# Editing a nanobody against an ArsR/SmtB metalloregulator

The target is an ArsR/SmtB family transcription factor from Halieaceae, or possibly one domain of it. Proteins of this family typically regulate genes in response to metals.

Target sequence: MDAHQVFSVLANETRLRCLNLVLRYDEICVCELVDTLGISQPTVSKALSALKQAGILADRRDARWTYYRKNPAMPEWIGAIVSSTLRHLRHLEPYRGDSDRFVPQMAMGGGGKCAV

Starting nanobody: QVKLEESGGGSVQAGGSLRLSCAASGHISSIYVMGWFRQVPGKEREGVARIKVSSGYTWYADSVRDRFTISQDNAKNTVYLQMNSLKLEDTAIYYCTLMELPEDIFGRTKSVWGQGTQVTVSS

Structure prediction before any mutation:
């Protein structure tokens, strides 16, 4: 994983909006992100996949639902960059508004609430 | 360390109303979500309603939207679930929940569950 690739992934508003919500919680369903961001599911899914490919997020499937969380194996230097960036972004739109509207559900096995 | 005190359950005829209350005590982070899950015996728990206490934004399950209202006390440690137009299918054990959200991406979400309150709707 090249440093240029990591910065390239972060240089995208949709990916930053997804990251701002996912990294603050244990695990988030894709449908919750779509509802909060008001962005089409294909666009959100592509953003999350790019963040996974960069080693920032990890995913899990539970029947027909996909969940994302921070990658426990994320390199420390990437974590430091992302943490510093998100600390600043939380005070700026659209990230502040995204966080305010996001009312996450506690993680529950089975019967997930994500309708695709 | 966080404790949840639940009240307000009971029995009511279909079409009636009940109000659940949940008070949180102890040290709580500045950002948290409170709400209710419910469980019918033999089925999985399902989310009912929740509120992000810092922002006031709410979420409702489709099955209860427009019939149930979640609200918060100005003291910010107590939430209420007003349940109107109750149906037989609303019969369940209702669990108050609190989820503390981390202030930094390296922190972890912490969750607390109440002991549960029976709600019974009869025809």
């Amino acid at each position: 994983m090249d440093a240029h690739q990591v910065f390239s992934v972060l240089a995208n508003e949709t990916r930053l909006r997804c990251l701002n919500l996912v990294l603050r919680y244990d695990e988030i369903c894709v449908c919750e992100l779509v509802d909060t961001l008001g962005i089409s599911q294909p666009t959100v899914s592509k953003a999350l996949s790019a963040l996974k490919q960069a080693g920032i997020l990890a995913d899990r499937r539970d029947a027909r639902w996909t969940y994302y969380r921070k990658n426990p194996a994320m390199p420390e230097w990437i974590g430091a960059i992302v943490s510093s960036t998100l600390r600043h972004l939380r005070h700026l739109e659209p990230y502040r508004g995204d966080s305010d509207r996001f009312v996450p559900q506690m993680a529950m096995g089975g019967g997930g609430k994500c309708a695709v | 360390q966080v404790k949840l005190e639940e009240s307000g359950g009971g029995s009511v005829q279909a079409g009636g109303s009940l109000r659940l209350s949940c008070a949180a005590s102890g040290h709580i982070s500045s950002i948290y979500v409170m709400g209710w899950f419910r469980q019918v015996p033999g089925k999985e728990r399902e989310g009912v309603a929740r509120i992000k206490v810092s922002s006031g934004y709410t979420w409702y399950a489709d099955s209860v939207r427009d019939r149930f209202t979640i609200s918060q006390d100005n003291a910010k440690n107590t939430v209420y679930l007003q349940m109107n137009s109750l149906k037989l299918e609303d019969t369940a054990i209702y669990y108050c929940t609190l989820m503390e959200l981390p202030e930094d991406i390296f922190g972890r979400t912490k969750s607390v569950w109440g002991q549960g309150t029976q709600v019974t709707v009869s025809s």

The site spanned several target helices, the loop around Asp26, and a tail running from Phe102 to Met108. All structures and binding effects here came from a prediction model, with nothing tested at the bench. Numbering is sequential along each chain and follows no antibody scheme. Each step edited the nanobody and was compared with the best design so far, called the reference.

1. Thr109Ser/Ser111Asn changed two CDR3 residues. Thr109 grazed target Arg24, Tyr25 and Asp26, while Ser111 rested against target Met106. Predicted affinity held about level, and the starting design remained the reference. Ser109 just reached target Asp26, and Asn111 brushed target Ala107 and Met108, suggesting that the original contacts contributed little.

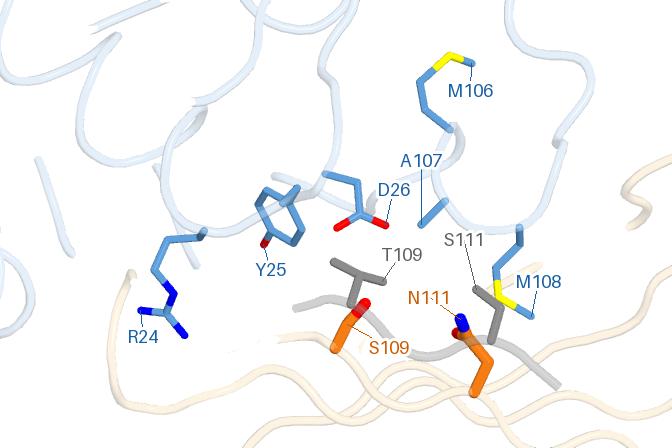
Thr109Ser/Ser111Asn near target Arg24 to Asp26 and Met106 to Met108, with old side chains gray, new ones orange and target residues blue. In every panel, a dashed line is a polar contact in that particular model; the text follows the consensus of the predictions, so the two can differ.

2. Tyr57Trp/Phe106Ile altered two aromatics. Tyr57 in CDR2 lay against target Asp100 and Arg101, and Phe106 in CDR3 against target Gly79 and Ser83. Predicted affinity decreased, and the pair was dropped. The model could not place this variant reliably, so no contacts explained the loss. Either the larger ring or the branched isoleucine may have fitted poorly.

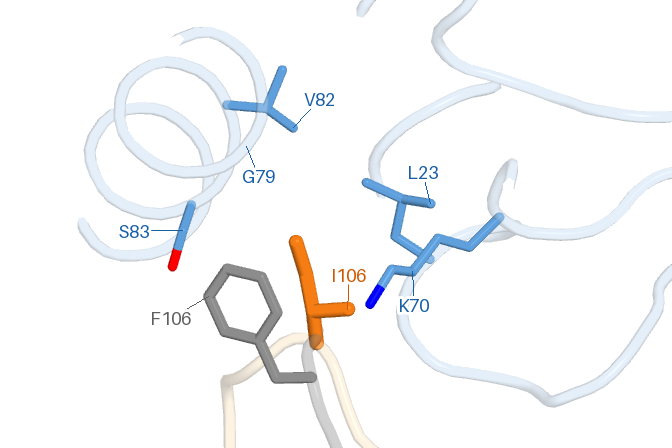
Phe106Ile beside target Lys70, Gly79 and Ser83.

3. Tyr57Gln/Ile105Lys replaced the same tyrosine and a CDR3 isoleucine that nestled against target Leu23, Val82 and Ser83, its backbone hydrogen-bonded to target Lys70. Predicted affinity decreased sharply, leaving the reference unchanged. The binding geometry was again uncertain. A charge would plausibly be costly in that largely nonpolar patch, though losing the tyrosine could also have mattered.

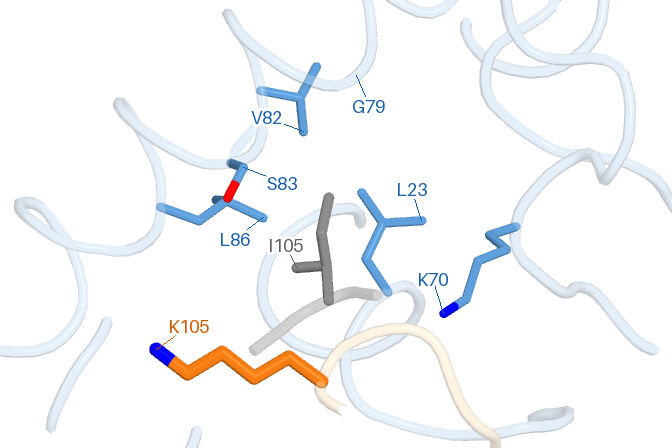
Ile105Lys, overlaid on the earlier design's pose, near target Leu23, Val82, Ser83 and Leu86.

4. Ile51Val/Thr58Glu/Ile105Thr combined another substitution of Ile105 with edits to two CDR2 residues that only skimmed target Val103. A large decrease in predicted affinity ruled the set out. No dependable pose emerged, but threonine, smaller and more polar than isoleucine, may have covered the patch around target Leu23 poorly.

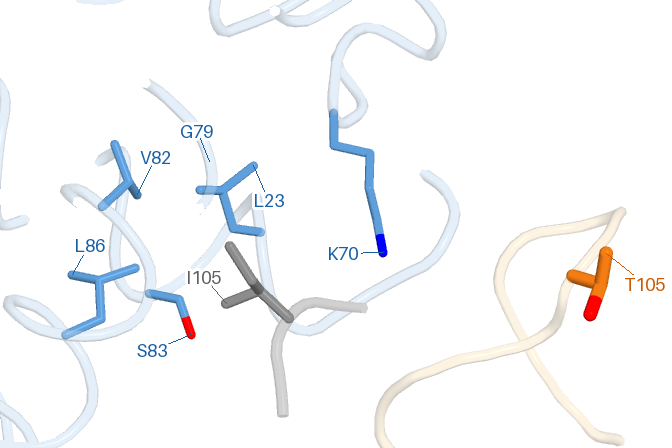
Ile105Thr, overlaid on the earlier design's pose, near target Leu23, Val82, Ser83 and Leu86.

5. Leu101Val/Thr109Val put two valines in CDR3. Leu101 leaned on target Tyr25, and Thr109 lightly touched target Arg24 to Asp26. Predicted affinity increased, and this became the reference. Val101 kept the tyrosine contact, while Val109 settled against target Tyr25 and Asp26. Elsewhere, binder Trp59 gained a hydrogen bond to target Gln105. Replacing a hydroxyl with a methyl probably suited the neighboring ring, although neither edit was tested alone.

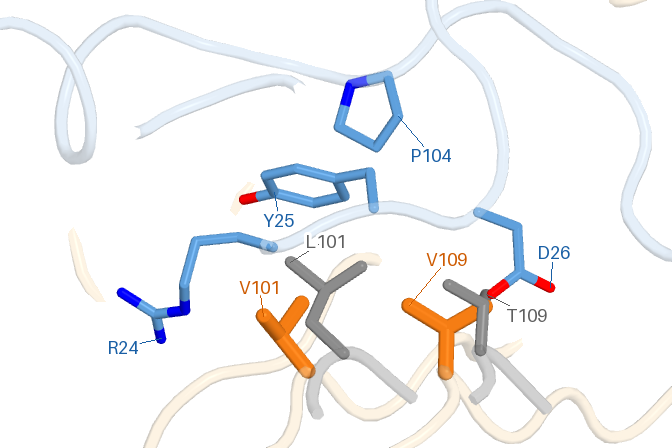
Leu101Val/Thr109Val around target Arg24, Tyr25 and Asp26.

6. Ile31Asp/Phe106Leu changed a CDR1 residue that grazed target Arg24 and a ring that now touched target Lys70, Met74, Gly79 and Ser83. Predicted affinity was essentially unchanged, so neither edit was kept. Asp31 found no lasting partner. Leu106 retained target Gly79 and Ser83 and made a backbone hydrogen bond to target Lys70, suggesting that an aromatic was not essential there.

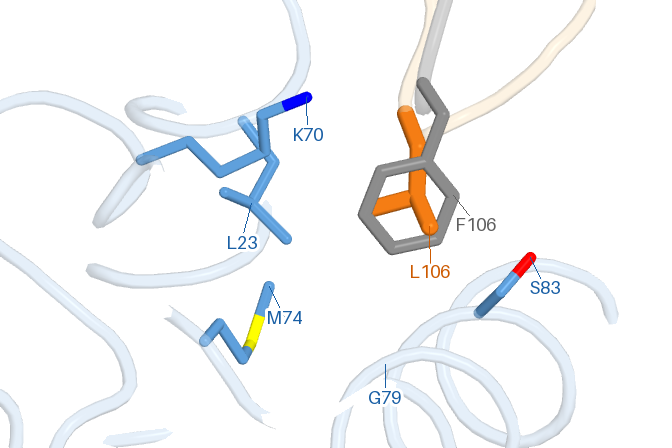
Phe106Leu among target Lys70, Met74, Gly79 and Ser83.

7. In Ser55Thr/Tyr57Ser/Glu103Tyr, the original Ser55 hydrogen-bonded to the backbone of target Asp100, Tyr57 covered target Asp100 and Arg101, and Glu103 formed a salt bridge with target Arg90. The variant was discarded after predicted affinity decreased. Thr55 preserved its bond, and Ser57 also bonded to that backbone, while Tyr103 hydrogen-bonded to target Arg90. The new bonds apparently did not repay the lost ring contact and charge pair.

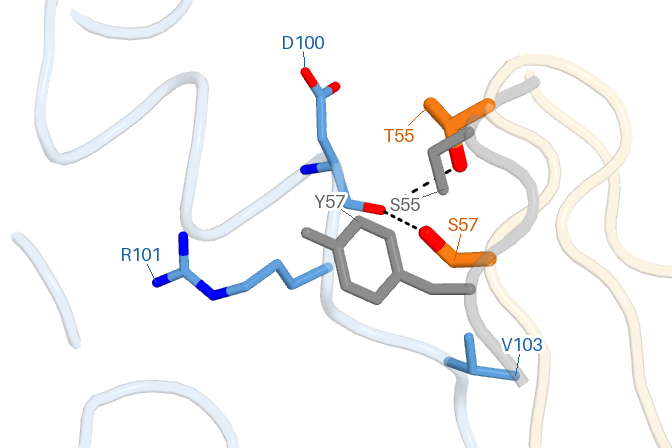
Ser55Thr/Tyr57Ser beside target Asp100 and Arg101.

8. Ile31Val/Thr97Leu/Val109Leu involved Ile31 at the edge of target Arg24, Thr97 with no stable contact, and Val109 against target Tyr25 and Asp26. Predicted affinity decreased, and the reference stood. Val31 and Leu109 kept the same partners, and Leu97 brushed target Ala107 and Met108. Binder Arg50 and Trp59 lost hydrogen bonds to the target's tail, perhaps because added bulk nudged it aside.

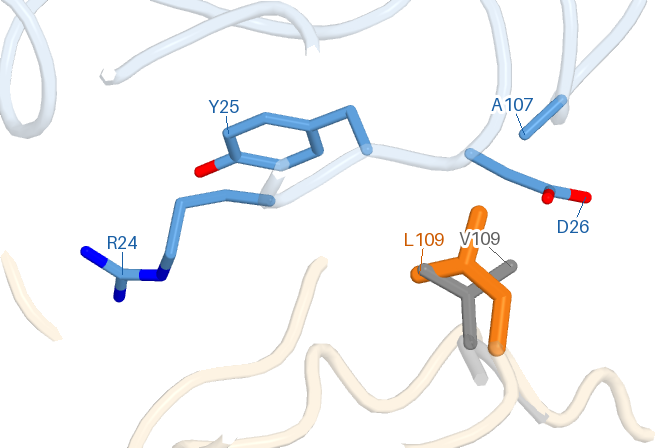
Val109Leu near target Arg24, Tyr25, Asp26 and Ala107.

9. Tyr57Asn/Val109Ala changed the residues lying against target Asp100 and Arg101, and target Tyr25 and Asp26, respectively. The model gave a steep decrease in affinity, and both edits were rejected. Asn57 hydrogen-bonded to the backbone of target Asp100 but left Arg101, while Ala109 no longer reached target Tyr25. Shrinking both side chains likely gave up too much contact surface.

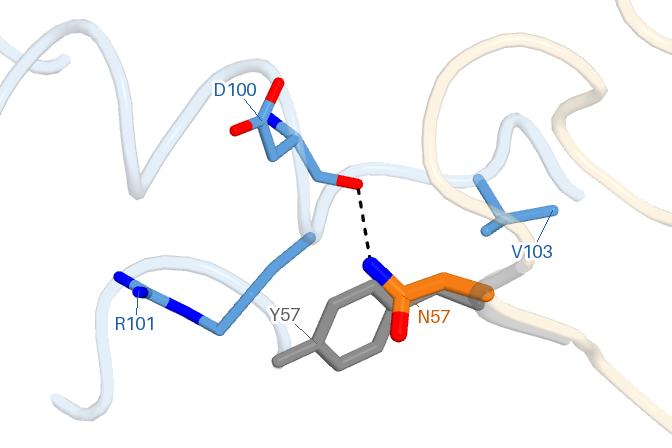
Tyr57Asn beside target Asp100 and Arg101.

10. Thr58Phe/Pro102Tyr introduced two rings. Thr58 skimmed target Val103, and the backbone of Pro102 hydrogen-bonded to target Arg24. Predicted affinity decreased, so the reference stayed. Phe58 remained peripheral, Tyr102 made no consistent contact, and binder Ile105 lost target Ser83 and Leu86. Proline's rigidity may have helped hold CDR3 in shape.

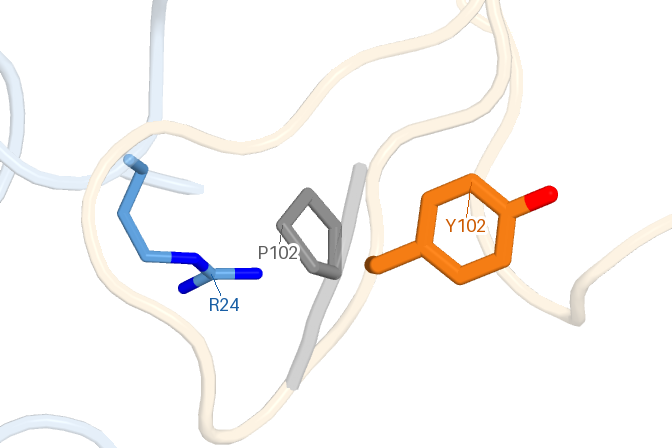
Pro102Tyr near target Arg24.

11. Ile31Asp/Tyr32His/Trp59Met edited CDR1 and CDR2. Ile31 grazed target Arg24, Tyr32 had no regular partner, and Trp59 touched target Val103, Gln105 and Ala115, hydrogen-bonding to Gln105. Predicted affinity increased, making this the new reference. The pose shifted: Asp31 formed salt bridges with target Arg24 and Arg96, Met59 lay along target Val103 to Met106, and His32 stayed uninvolved. Since Asp31 had found no partner in step 6, its charge pairing probably depended on this shift, which flexible methionine may have allowed.

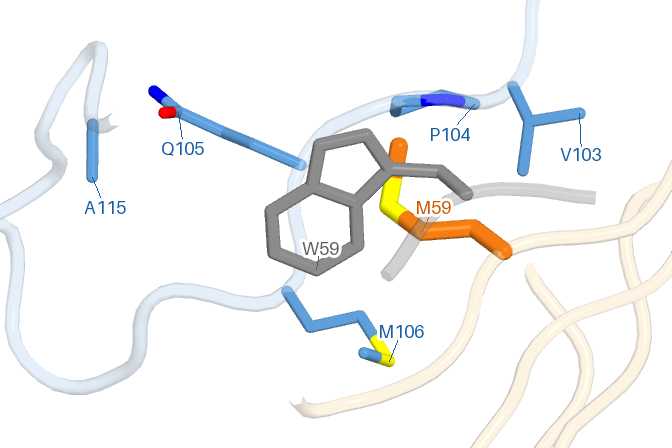
Trp59Met along target Val103 to Met106.

12. Ser54Arg/Phe106Leu replaced a CDR2 serine hydrogen-bonded to target Asp100 and the ring against target Gly79 and Ser83. With an increase in predicted affinity, both edits were carried forward. Arg54 had no persistent contact, while Leu106 kept the ring's partners and added a backbone bond to target Lys70, as binder Ile105 lost its own. Binder Asp31 gained a backbone bond to target Tyr25, and binder Tyr57 regained target Asp100. The same leucine edit was part of a neutral pair in step 6, so the cause remained unclear.

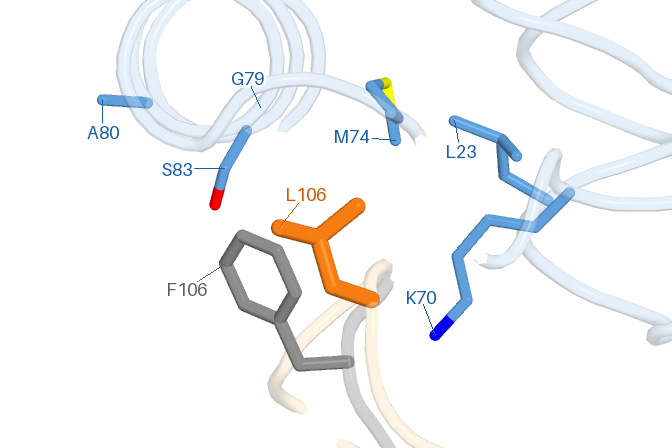
Phe106Leu near target Lys70, Gly79 and Ser83.

13. Val33Ile/Thr58Met/Arg108Lys changed Val33 in CDR1, which sat against target Pro104, and two residues that only brushed target Val103 and Asp26, respectively. Predicted affinity decreased greatly, and the edits were set aside. Ile33 reached target Tyr25 and Val103 as well, Met58 lost contact, and Lys108 stayed marginal. Binder Tyr57 slipped off target Asp100. Crowding at position 33 was possible, but the contacts did not explain so large a loss.

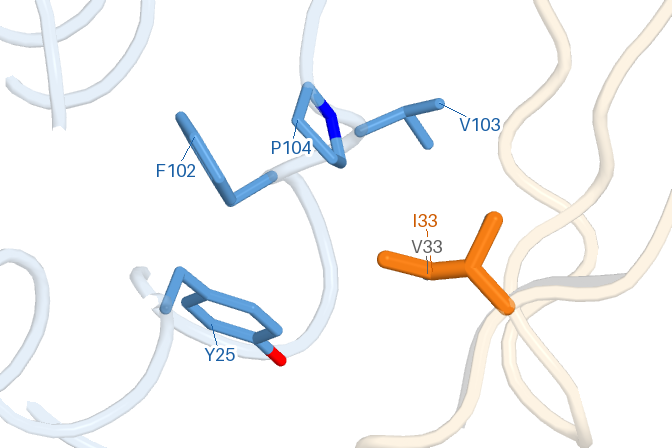
Val33Ile among target Tyr25, Val103 and Pro104.

14. Ser55Val/Val109Thr moved a hydroxyl from one position to another. Ser55 bonded to the backbone of target Asp100, while Val109 touched target Tyr25 and Asp26, with a backbone bond to the latter. The reference survived, as predicted affinity decreased markedly. Thr109 kept those contacts and added a hydrogen bond to target Asp26, whereas Val55 lost its bond. That loss, or renewed polarity beside target Tyr25, probably outweighed the addition.

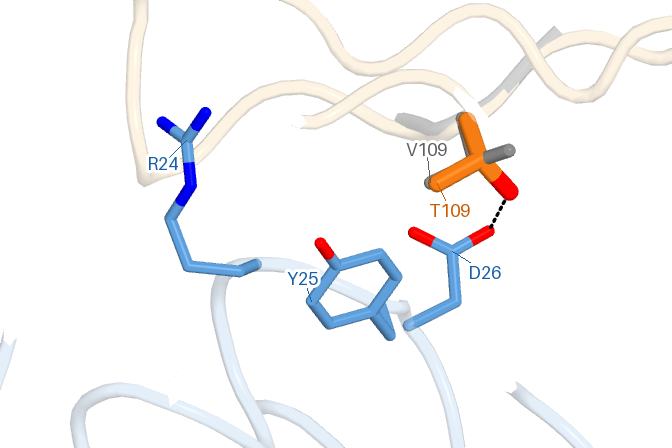
Val109Thr beside target Arg24, Tyr25 and Asp26.

15. Ser55Gly/Val101Thr altered the same serine and the valine resting on target Arg24 and Tyr25. Predicted affinity showed a large decrease, and neither edit was retained. Gly55 let go of target Asp100, Thr101 kept only target Tyr25, and binder Asp31 lost its bonds to target Tyr25 and Arg96. Binder Arg54 paired with target Asp100 but approached the like-charged target Arg96, apparently a poor trade.

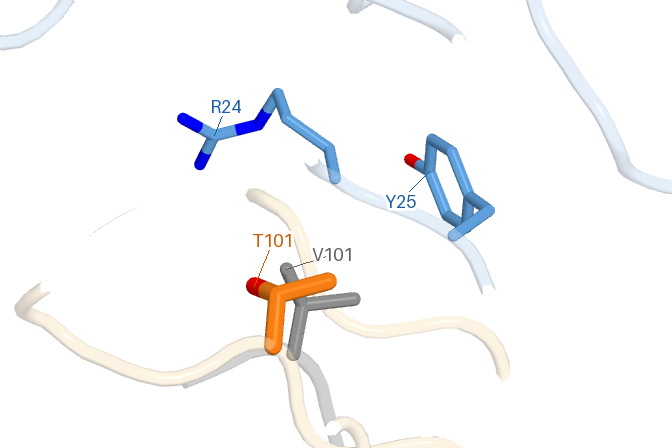
Val101Thr beside target Arg24 and Tyr25.

16. Met59Trp/Met99Arg replaced two methionines, the first lining target Val103 to Met106 and the second, in CDR3, touching target Pro104. Predicted affinity decreased substantially, and the reference was kept. Trp59 touched only target Val103 and Val116. Arg99 hydrogen-bonded to the backbones of target Tyr25 and Gln105 and met target Met106, but left Pro104. Reduced nonpolar contact with the tail and a partly buried charge were both plausible costs.

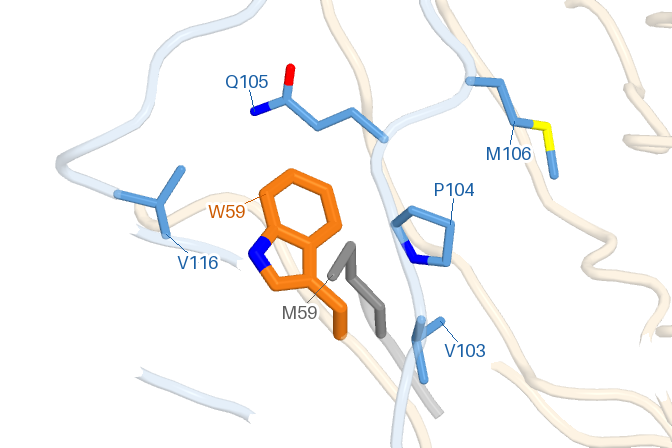
Met59Trp near target Val103 to Met106 and Val116.

The best design came from step 12 and carried Ile31Asp/Tyr32His/Ser54Arg/Trp59Met/Leu101Val/Phe106Leu/Thr109Val. Its predicted affinity was far higher than that of the starting nanobody, and its modelled interface was confident.

Final nanobody: QVKLEESGGGSVQAGGSLRLSCAASGHISSDHVMGWFRQVPGKEREGVARIKVRSGYTMYADSVRDRFTISQDNAKNTVYLQMNSLKLEDTAIYYCTLMEVPEDILGRVKSVWGQGTQVTVSS

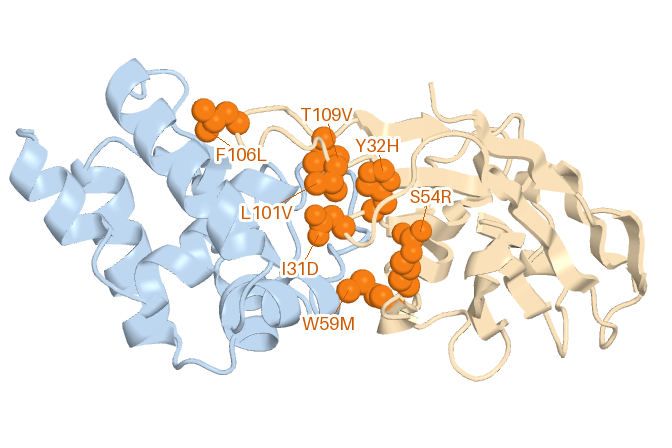
The final complex, with the target pale blue, the binder pale orange and side chains that differ from the start as orange spheres.

What this target wants has to be inferred from grouped edits. On its helices, the predictions favor nonpolar side chains: binder Ile105 against target Leu23 and Leu86, and leucine or phenylalanine at binder position 106 against target Gly79 and Ser83. They favor compact binder valines at 101 and 109 around target Tyr25, and acidic binder residues at 31 and 103 facing target Arg24, Arg90 and Arg96.

Around target Asp100 and Arg101, the predictions favor binder Ser55's hydroxyl and Tyr57's ring. Along the tail, they favor nonpolar cover from binder Val33, Phe37, Met59, Met99 and Trp113, with binder Arg50 and Lys52 bonding to the target backbone. They argue against polar residues at binder position 105, replacing Tyr57 or Pro102, removing the hydroxyl at 55, and trading close nonpolar contact for extra hydrogen bonds.